The target is a DUF4440 domain-containing protein from Paramuricea clavata.

Target sequence: MADVKAELQSRVAKLGECFVDKKPEEIINFYTDDCRVLPPGAPAVQGKEALKAFFGAMMKFVEKVDKVENNVLEIISMDGDLATSMNTDTTYDADGKIVVTNKSLTVWKKVDGLWQIHWTAWNGDKAAPTPA

Starting nanobody, numbered sequentially along the chain: QVQLQESGGGLEQPGGSLRLSCATSGVTFGTFGLGWYRQAPGKQRELVATFIFAGTIFYADFVEGRFTISRDNAKNTVYLQMNGLRPEDTAVYYCHALLFDGGYAKAEDYWGQGTQVTVSS

Here is the predicted structure of the unmutated complex.
């Protein structure tokens, strides 16, 4: 539905702002209490306390992030209080250069009238450089 | 048991190049962070370049495109190619890994013993 897509887009846009502002306490409120986050090449992150630690550590490495652009490209399925979307995100530094581009599959759950991230998995669009 | 062993440091002239290697064991590439820090005399240890997860790369501002981090998963080795060396790059360079335990309750830093890079003035 166009209304749900617009609502999810608003959620990911706000999430991106919280990430740029380095507010892990606000970031975790976009997720369900029993969320699972599936980063590339790392163990699954289960629940809000683990997620807070995960994003807190990530922020130590990404101090020059100026902008995170999150897009809901497509609602893949929707049934009652569940929705699944394909998303992209792009992170920019202060010079406007792209640092990373990811794609993700996100399962949303509507809790108390608000769509929250229940499960998400992402990976980058580019492979890591290999040595010559 | 996590082990990190650096090699490839040395003395170089301004504008020159060095390639640092870090042999790793007990590290899952992309677990959280795997990369390079440096410490010049009298200064705090500072990030140079790191992988976060399997493929996200961050470089410190002072790198200015001169250094490239890369890895060879088959050899469990991460590299730092350093070009355009300057006297201010003189430092001990450390391989670093940041791993969480399986529950993400605690992050642990792991460091190699360091390799000296000296760029003459």
């Amino acid at each position: 539905m166009a209304d749900v897509k617009a609502e999810l887009q608003s959620r990911v846009a706000k999430l991106g702002e919280c990430f740029v502002d380095k507010k892990p306490e606000e970031i975790i409120n976009f997720y369900t209490d029993d969320c699972r986050v599936l980063p590339p090449g790392a163990p699954a992150v289960q629940g809000k306390e683990a997620l807070k630690a995960f994003f807190g550590a990530m922020m130590k490495f990404v101090e020059k992030v100026d902008k995170v652009e999150n897009n809901v490209l497509e609602i893949i399925s929707m049934d009652g209080d569940l929705a699944t979307s394909m998303n992209t995100d792009t992170t920019y530094d202060a010079d406007g250069k792209i640092v990373v581009t990811n794609k993700s599959l996100t399962v949303w759950k509507k809790v108390d009238g608000l769509w929250q991230i229940h499960w998400t998995a992402w990976n980058g669009d580019k492979a890591a450089p290999t040595p010559a | 048991q996590v082990q990190l062993q650096e090699s490839g440091g040395g003395l170089e002239q301004p504008g020159g190049s060095l390639r640092l290697s870090c042999a790793t064991s007990g590290v899952t590439f992309g677990t959280f962070g795997l990369g390079w820090y440096r410490q010049a005399p009298g200064k705090q240890r500072e990030l140079v370049a790191t992988f976060i997860f399997a493929g996200t790369i961050f470089y410190a501002d002072f790198v200015e495109g001169r250094f490239t981090i890369s890895r060879d998963n088959a050899k469990n080795t991460v590299y730092l190619q350093m070009n355009g060396l300057r006297p201010e790059d003189t430092a001990v360079y450390y391989c670093h890994a940041l791993l969480f335990d399986g529950g993400y309750a605690k992050a642990e830093d792991y460091w190699g013993q360091g390799t000296q890079v000296t760029v003459s003035s």

All structures and all effects of edits described here are computed predictions, not measurements.

## Design 1: T56→R and F100→L

Once T56→R and F100→L are in the sequence, predicted affinity is lower. In CDR2, T56 rests against target V100, whereas arginine only grazes target V99 and P129. In CDR3, leucine trades the phenylalanine's contacts with target A53 and A57 for target F54. Some packing on target P39, P129 and P131 also goes, and either edit could be responsible.

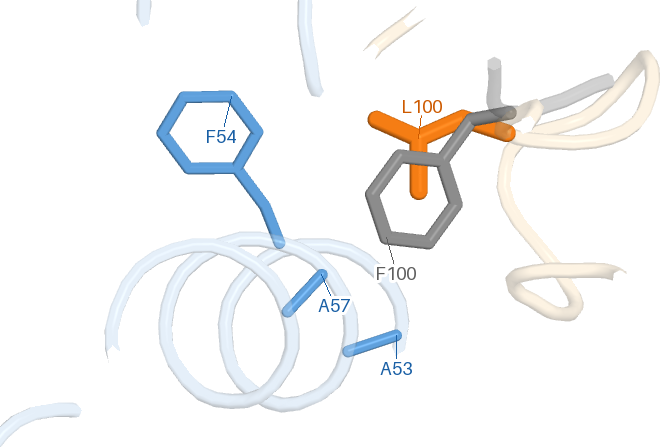
F100→L beside target A53, F54 and A57, with the old side chain gray, the new one orange and target residues blue. In every panel, a dashed line is a polar contact in that particular model; only those that persist from model to model count as bonds in the text.

## Design 2: G30→R and F100→L

Next to the incumbent, still the starting sequence, the G30→R and F100→L variant is predicted to bind far worse. G30 in CDR1 skims target G41 and A42, where arginine may lack room. The variant cannot be placed reliably on the target, so there are no new contacts to test that idea or separate the edits.

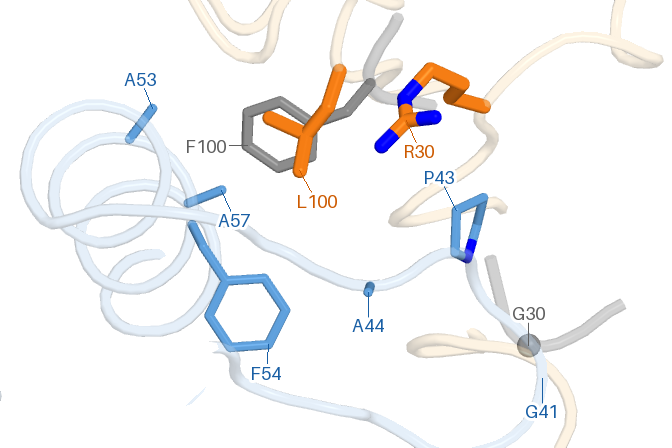
F100→L and G30→R with target G41, P43, A44, A53, F54 and A57.

## Design 3: T56→W

T56→W weakens predicted binding. Tryptophan keeps the threonine's contact with target V100, but binder F53 loses target W122 and binder D72 loses target P131. The bulky indole may push neighbouring parts of the interface out of place.

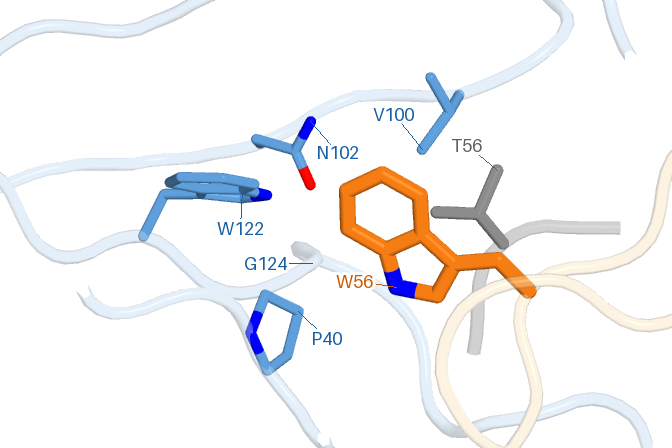
T56→W among target P40, V100, N102, W122 and G124.

## Design 4: G103→N

With G103→N in CDR3, predicted affinity is higher, and this design becomes the incumbent. Asparagine, like glycine, only brushes target A50, while binder Y104 gives up target A44. The contacts do not explain the gain, though replacing a flexible glycine may steady the loop.

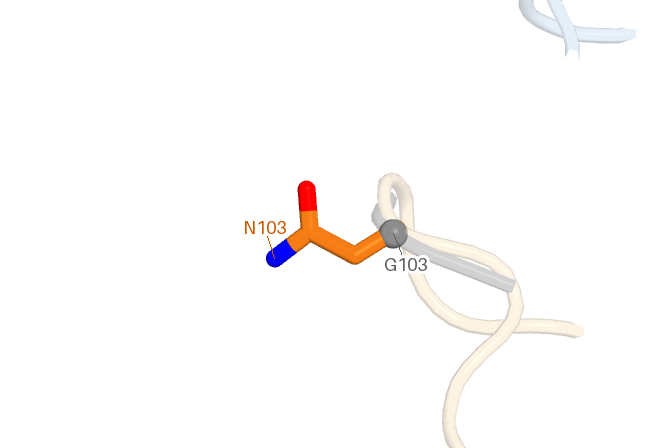
G103→N, with no target residue near enough to draw.

## Design 5: F100→L

Against the new incumbent, the F100→L variant is predicted to bind far worse. Phenylalanine spans A53 and A57 on a target helix, while leucine reaches only A57. The salt bridge from binder D61 to target K64 disappears, as does the packing of binder Y79 on target P131. A broad ring probably covers these small alanines better than a branched side chain can.

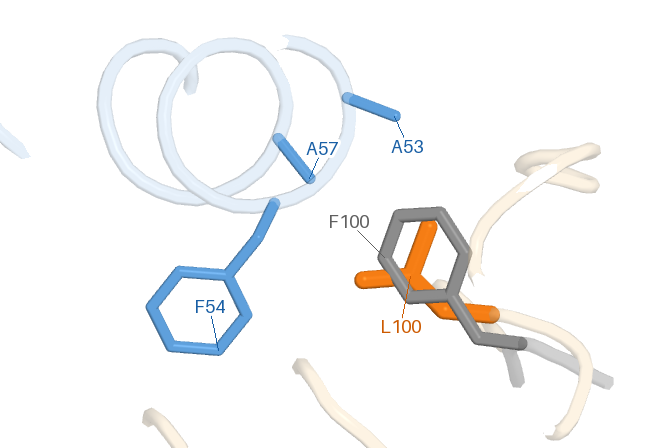
F100→L alongside target A53, F54 and A57.

## Design 6: F58→I

F58→I has essentially no effect on predicted binding, and the incumbent stays. This CDR2 position keeps target V62 and lets go of target V99. A smaller hydrophobic side chain appears to be enough here.

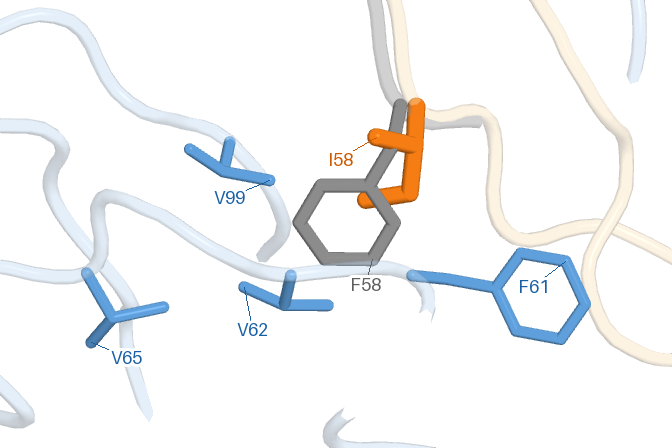
F58→I with target F61, V62, V65 and V99.

## Design 7: H96→L

Once H96→L is in place, expected affinity is lower. The histidine at the base of CDR3 lies against target F61, while leucine finds no lasting partner on the target. The flat imidazole may suit that aromatic neighbour better, or it may help support the loop.

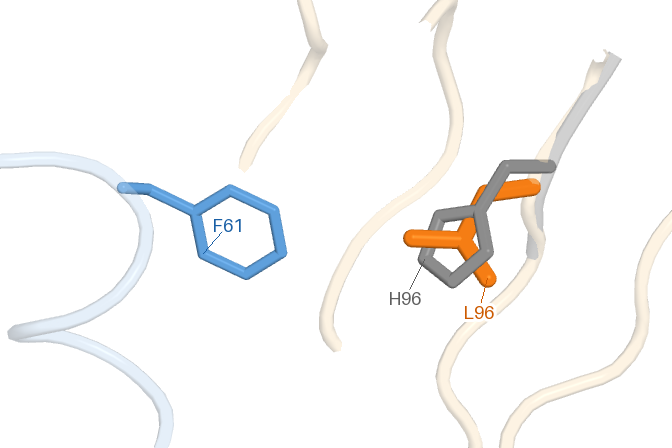
H96→L and target F61.

## Design 8: A54→T and N103→E

Compared with the incumbent, the A54→T and N103→E variant is modelled to bind worse. Binder A54 fits against target P40, which the larger threonine hardly reaches, and glutamate loses the asparagine's light touch on target A50. Binder A105 picks up A50, but the losses include the hydrogen bond from binder Y104 to the backbone of target P43. Either the added branching or the new charge could be at fault.

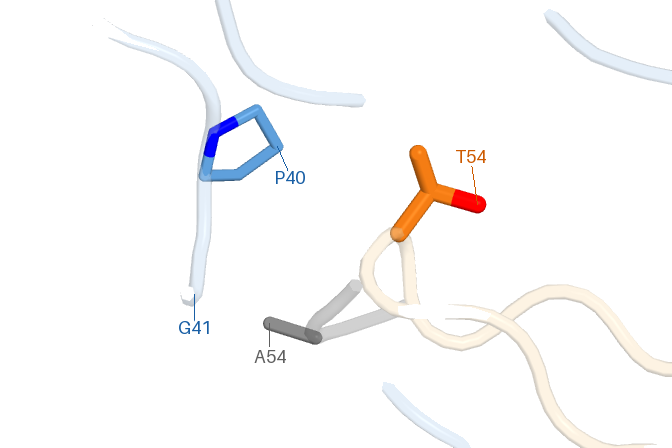
A54→T near target P40 and G41.

## Design 9: G33→A and F53→L

Together, G33→A and F53→L improve predicted binding, and both pass into the incumbent. In CDR1, alanine's methyl group turns a glancing contact with target F61 into packing, although binder L47 and H96 leave that ring. In CDR2, leucine retains target P39, P40 and F54 but releases M58 and W122.

Contacts with target P129 seen in the starting design return: packing by binder F51 and S70, and a backbone hydrogen bond from binder R71. The nanobody may be seated better, but neither edit can be credited alone.

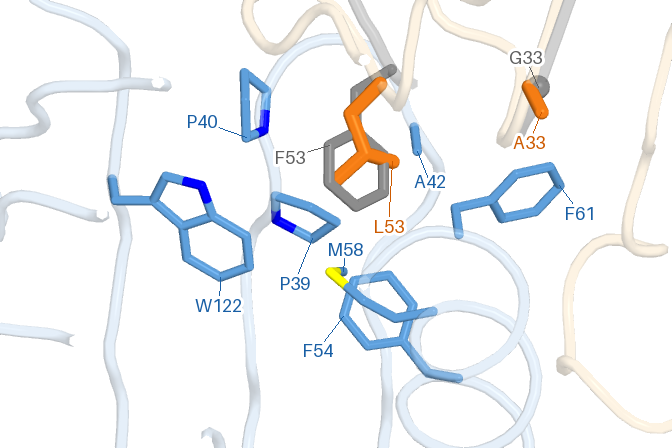
F53→L and G33→A with target P39, P40, A42, F54, M58, F61 and W122.

## Design 10: F58→I and E108→Y

With F58→I and E108→Y in the sequence, predicted affinity is higher, and both are carried forward. In the outgoing incumbent, F58 touches target F61, V62, V65 and V99, of which isoleucine keeps F61 and V62. Position 108 in CDR3 has no stable target contact before or after.

Elsewhere, binder N103 now lies against target Q46 and hydrogen-bonds to its backbone, while binder F100 loses target A53. Since F58→I is neutral in design 6, an indirect effect of Y108 on the loop is plausible, but the surrounding sequence differs and E108→Y is not tested alone.

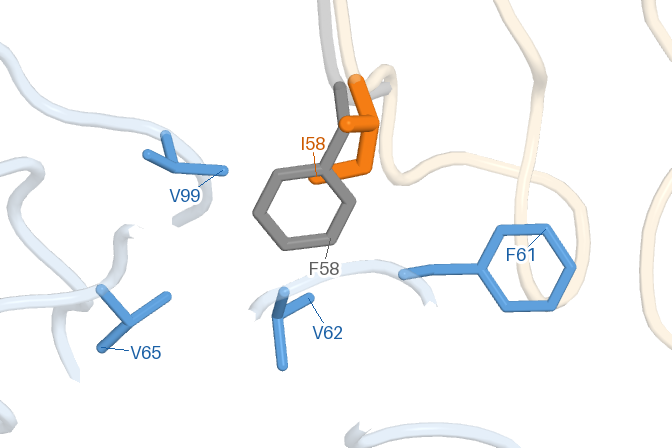
F58→I beside target F61, V62, V65 and V99.

## Design 11: F51→W and Y104→N

Next to the incumbent, the F51→W and Y104→N variant is predicted to bind far worse. Tryptophan preserves the CDR2 contacts with target A128 and P129, though binder R71 loses its backbone bond to P129. The larger change is in CDR3, where Y104 hydrogen-bonds to the backbone of target P43 and nestles among target P43, V45, A50 and F54. Asparagine holds none of these, making it the likelier cause.

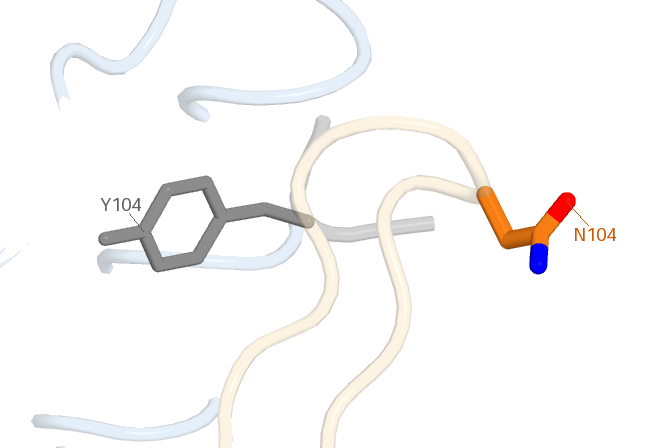
Y104→N, with the old binder overlaid on the new pose and no target residue near enough to draw.

## Design 12: N103→G

The reversion N103→G weakens predicted binding. Asparagine's packing and hydrogen bond at target Q46 give way to a faint contact with target A50. Binder F100 regains target A53, but binder I58 loses target V62. The result agrees with design 4, and here the amide's bond to the target backbone offers a likely reason.

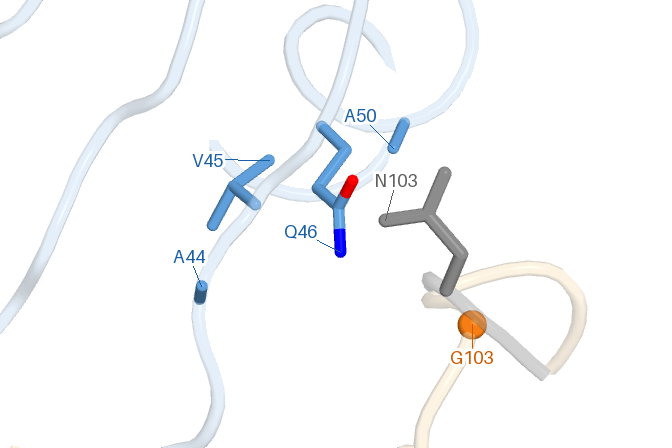
N103→G with target A44, V45, Q46 and A50.

## Design 13: L98→V and Y104→K

Once L98→V and Y104→K are in CDR3, computed affinity is lower. Valine still meets target F61, as leucine does, but lysine keeps none of the tyrosine's contacts. Binder F100 moves from target A57 to target V45, A53 and F54, apparently taking up some of the vacated surface. Binder N103 also loses its hydrogen bond to target Q46.

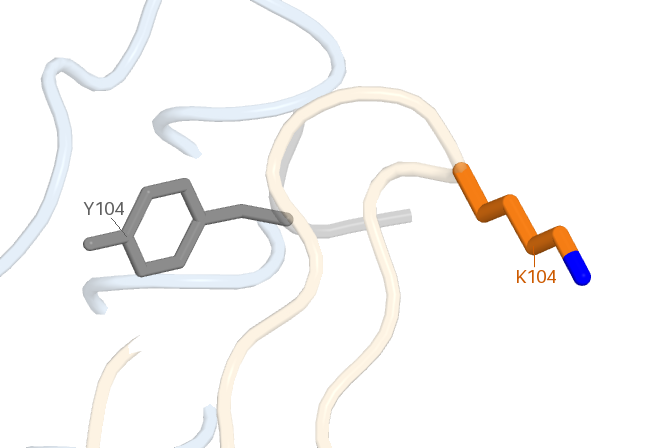
Y104→K, with the old binder superimposed on the new pose and no target residue in drawing range.

## Design 14: Y104→K

Against the incumbent, the variant with only Y104→K is predicted to bind far worse. Lysine again makes no stable contact, and binder F100 shifts in the same way. A flexible, charged chain seems a poor substitute for a ring on this largely nonpolar patch. The smaller drop in design 13 suggests that L98→V softens the loss, though its own contact does not show how.

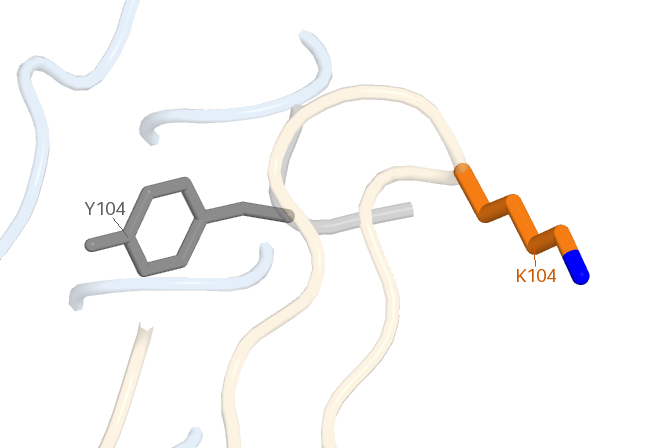
Y104→K alone, with the old binder laid over the new pose and no target residue near enough to show.

## Design 15: N103→F and Y104→H

N103→F with Y104→H greatly weakens predicted binding. Neither new ring settles on the target, so the hydrogen bonds to target Q46 and P43 vanish along with the surrounding packing. Binder R71 also loses its bond to target P129. Histidine may be too short and polar to replace tyrosine, but its effect cannot be separated from that of N103→F.

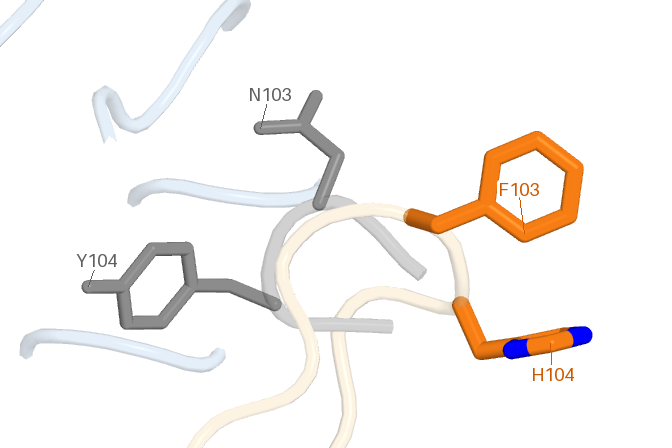
Y104→H and N103→F, with the old binder overlaid on the new pose and no target residue in drawing range.

## Design 16: L98→W

With L98→W in place, predicted affinity is lower. Tryptophan keeps the leucine's contact with target F61 and adds target A57 and K60. However, binder N103 comes away from target Q46, and binder I58 from target V62. The extra bulk seems to win local packing at the expense of more useful contacts elsewhere.

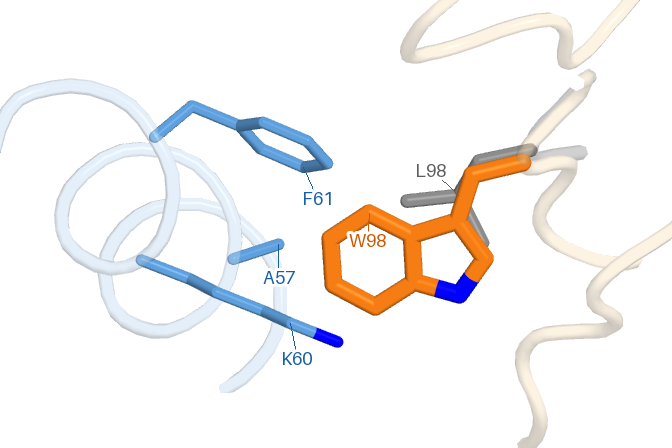
L98→W beside target A57, K60 and F61.

## Design 17: Y104→N

Next to the incumbent, the Y104→N variant is expected to bind far worse. Asparagine loses all of the tyrosine's contacts, binder F100 shifts toward target V45 and F54, and the bond from binder N103 to target Q46 breaks. A short amide probably cannot both cover the patch and reach the backbone of target P43. This edit alone is enough for a large loss like that in design 11.

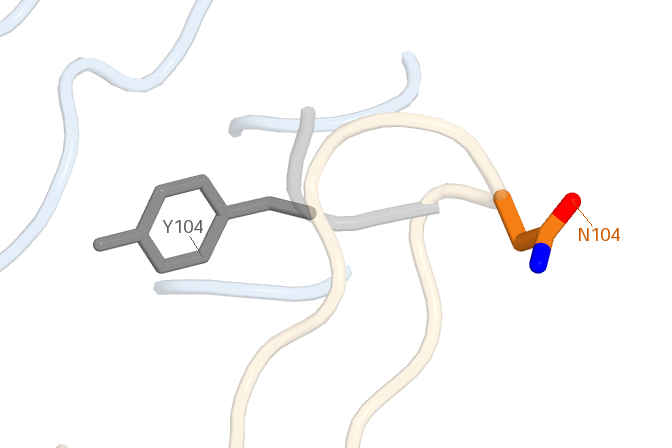
Y104→N alone, with the old binder superimposed on the new pose and no target residue near enough to show.

## The resulting design

Design 10 is the best overall and is predicted to bind far better than the starting nanobody. It carries G33→A, F53→L, F58→I, G103→N and E108→Y.

Final sequence: QVQLQESGGGLEQPGGSLRLSCATSGVTFGTFALGWYRQAPGKQRELVATFILAGTIIYADFVEGRFTISRDNAKNTVYLQMNGLRPEDTAVYYCHALLFDGNYAKAYDYWGQGTQVTVSS

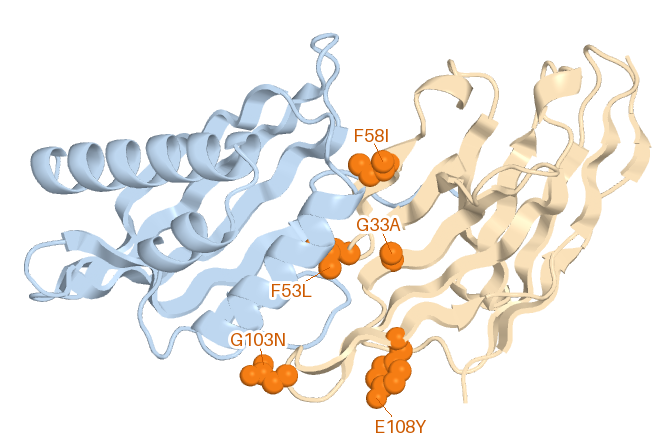
The whole final complex, with the target pale blue, the binder pale orange and side chains that differ from the start as orange spheres.

## What this target wants

The predictions favor aromatic side chains at two CDR3 positions. Binder Y104 covers target P43, V45, A50 and F54 while bonding to the P43 backbone, and binder F100 lies on the target helix at A57. Asparagine is preferred at binder position 103, where it can bond to the backbone of target Q46.

Around target F61, the favored design offers a mostly hydrophobic cluster of binder F32, A33, T50, I52, I58 and L98, with either isoleucine or phenylalanine tolerated at 58. Binder L53 and A54 meet target P39 and P40, and G30 makes a backbone hydrogen bond with target G41. Binder F51, I57 and framework residues S70, R71, D72 and Y79 hold the target's A128–P131 loop, and binder D61 pairs with target K64, although no framework position is tested by an edit.

The predictions argue most strongly against lysine or asparagine at binder position 104 and leucine at 100. They also disfavor glycine at 103, leucine at 96 and tryptophan at 56 or 98, where a larger side chain keeps or adds local contacts while others are lost across the interface.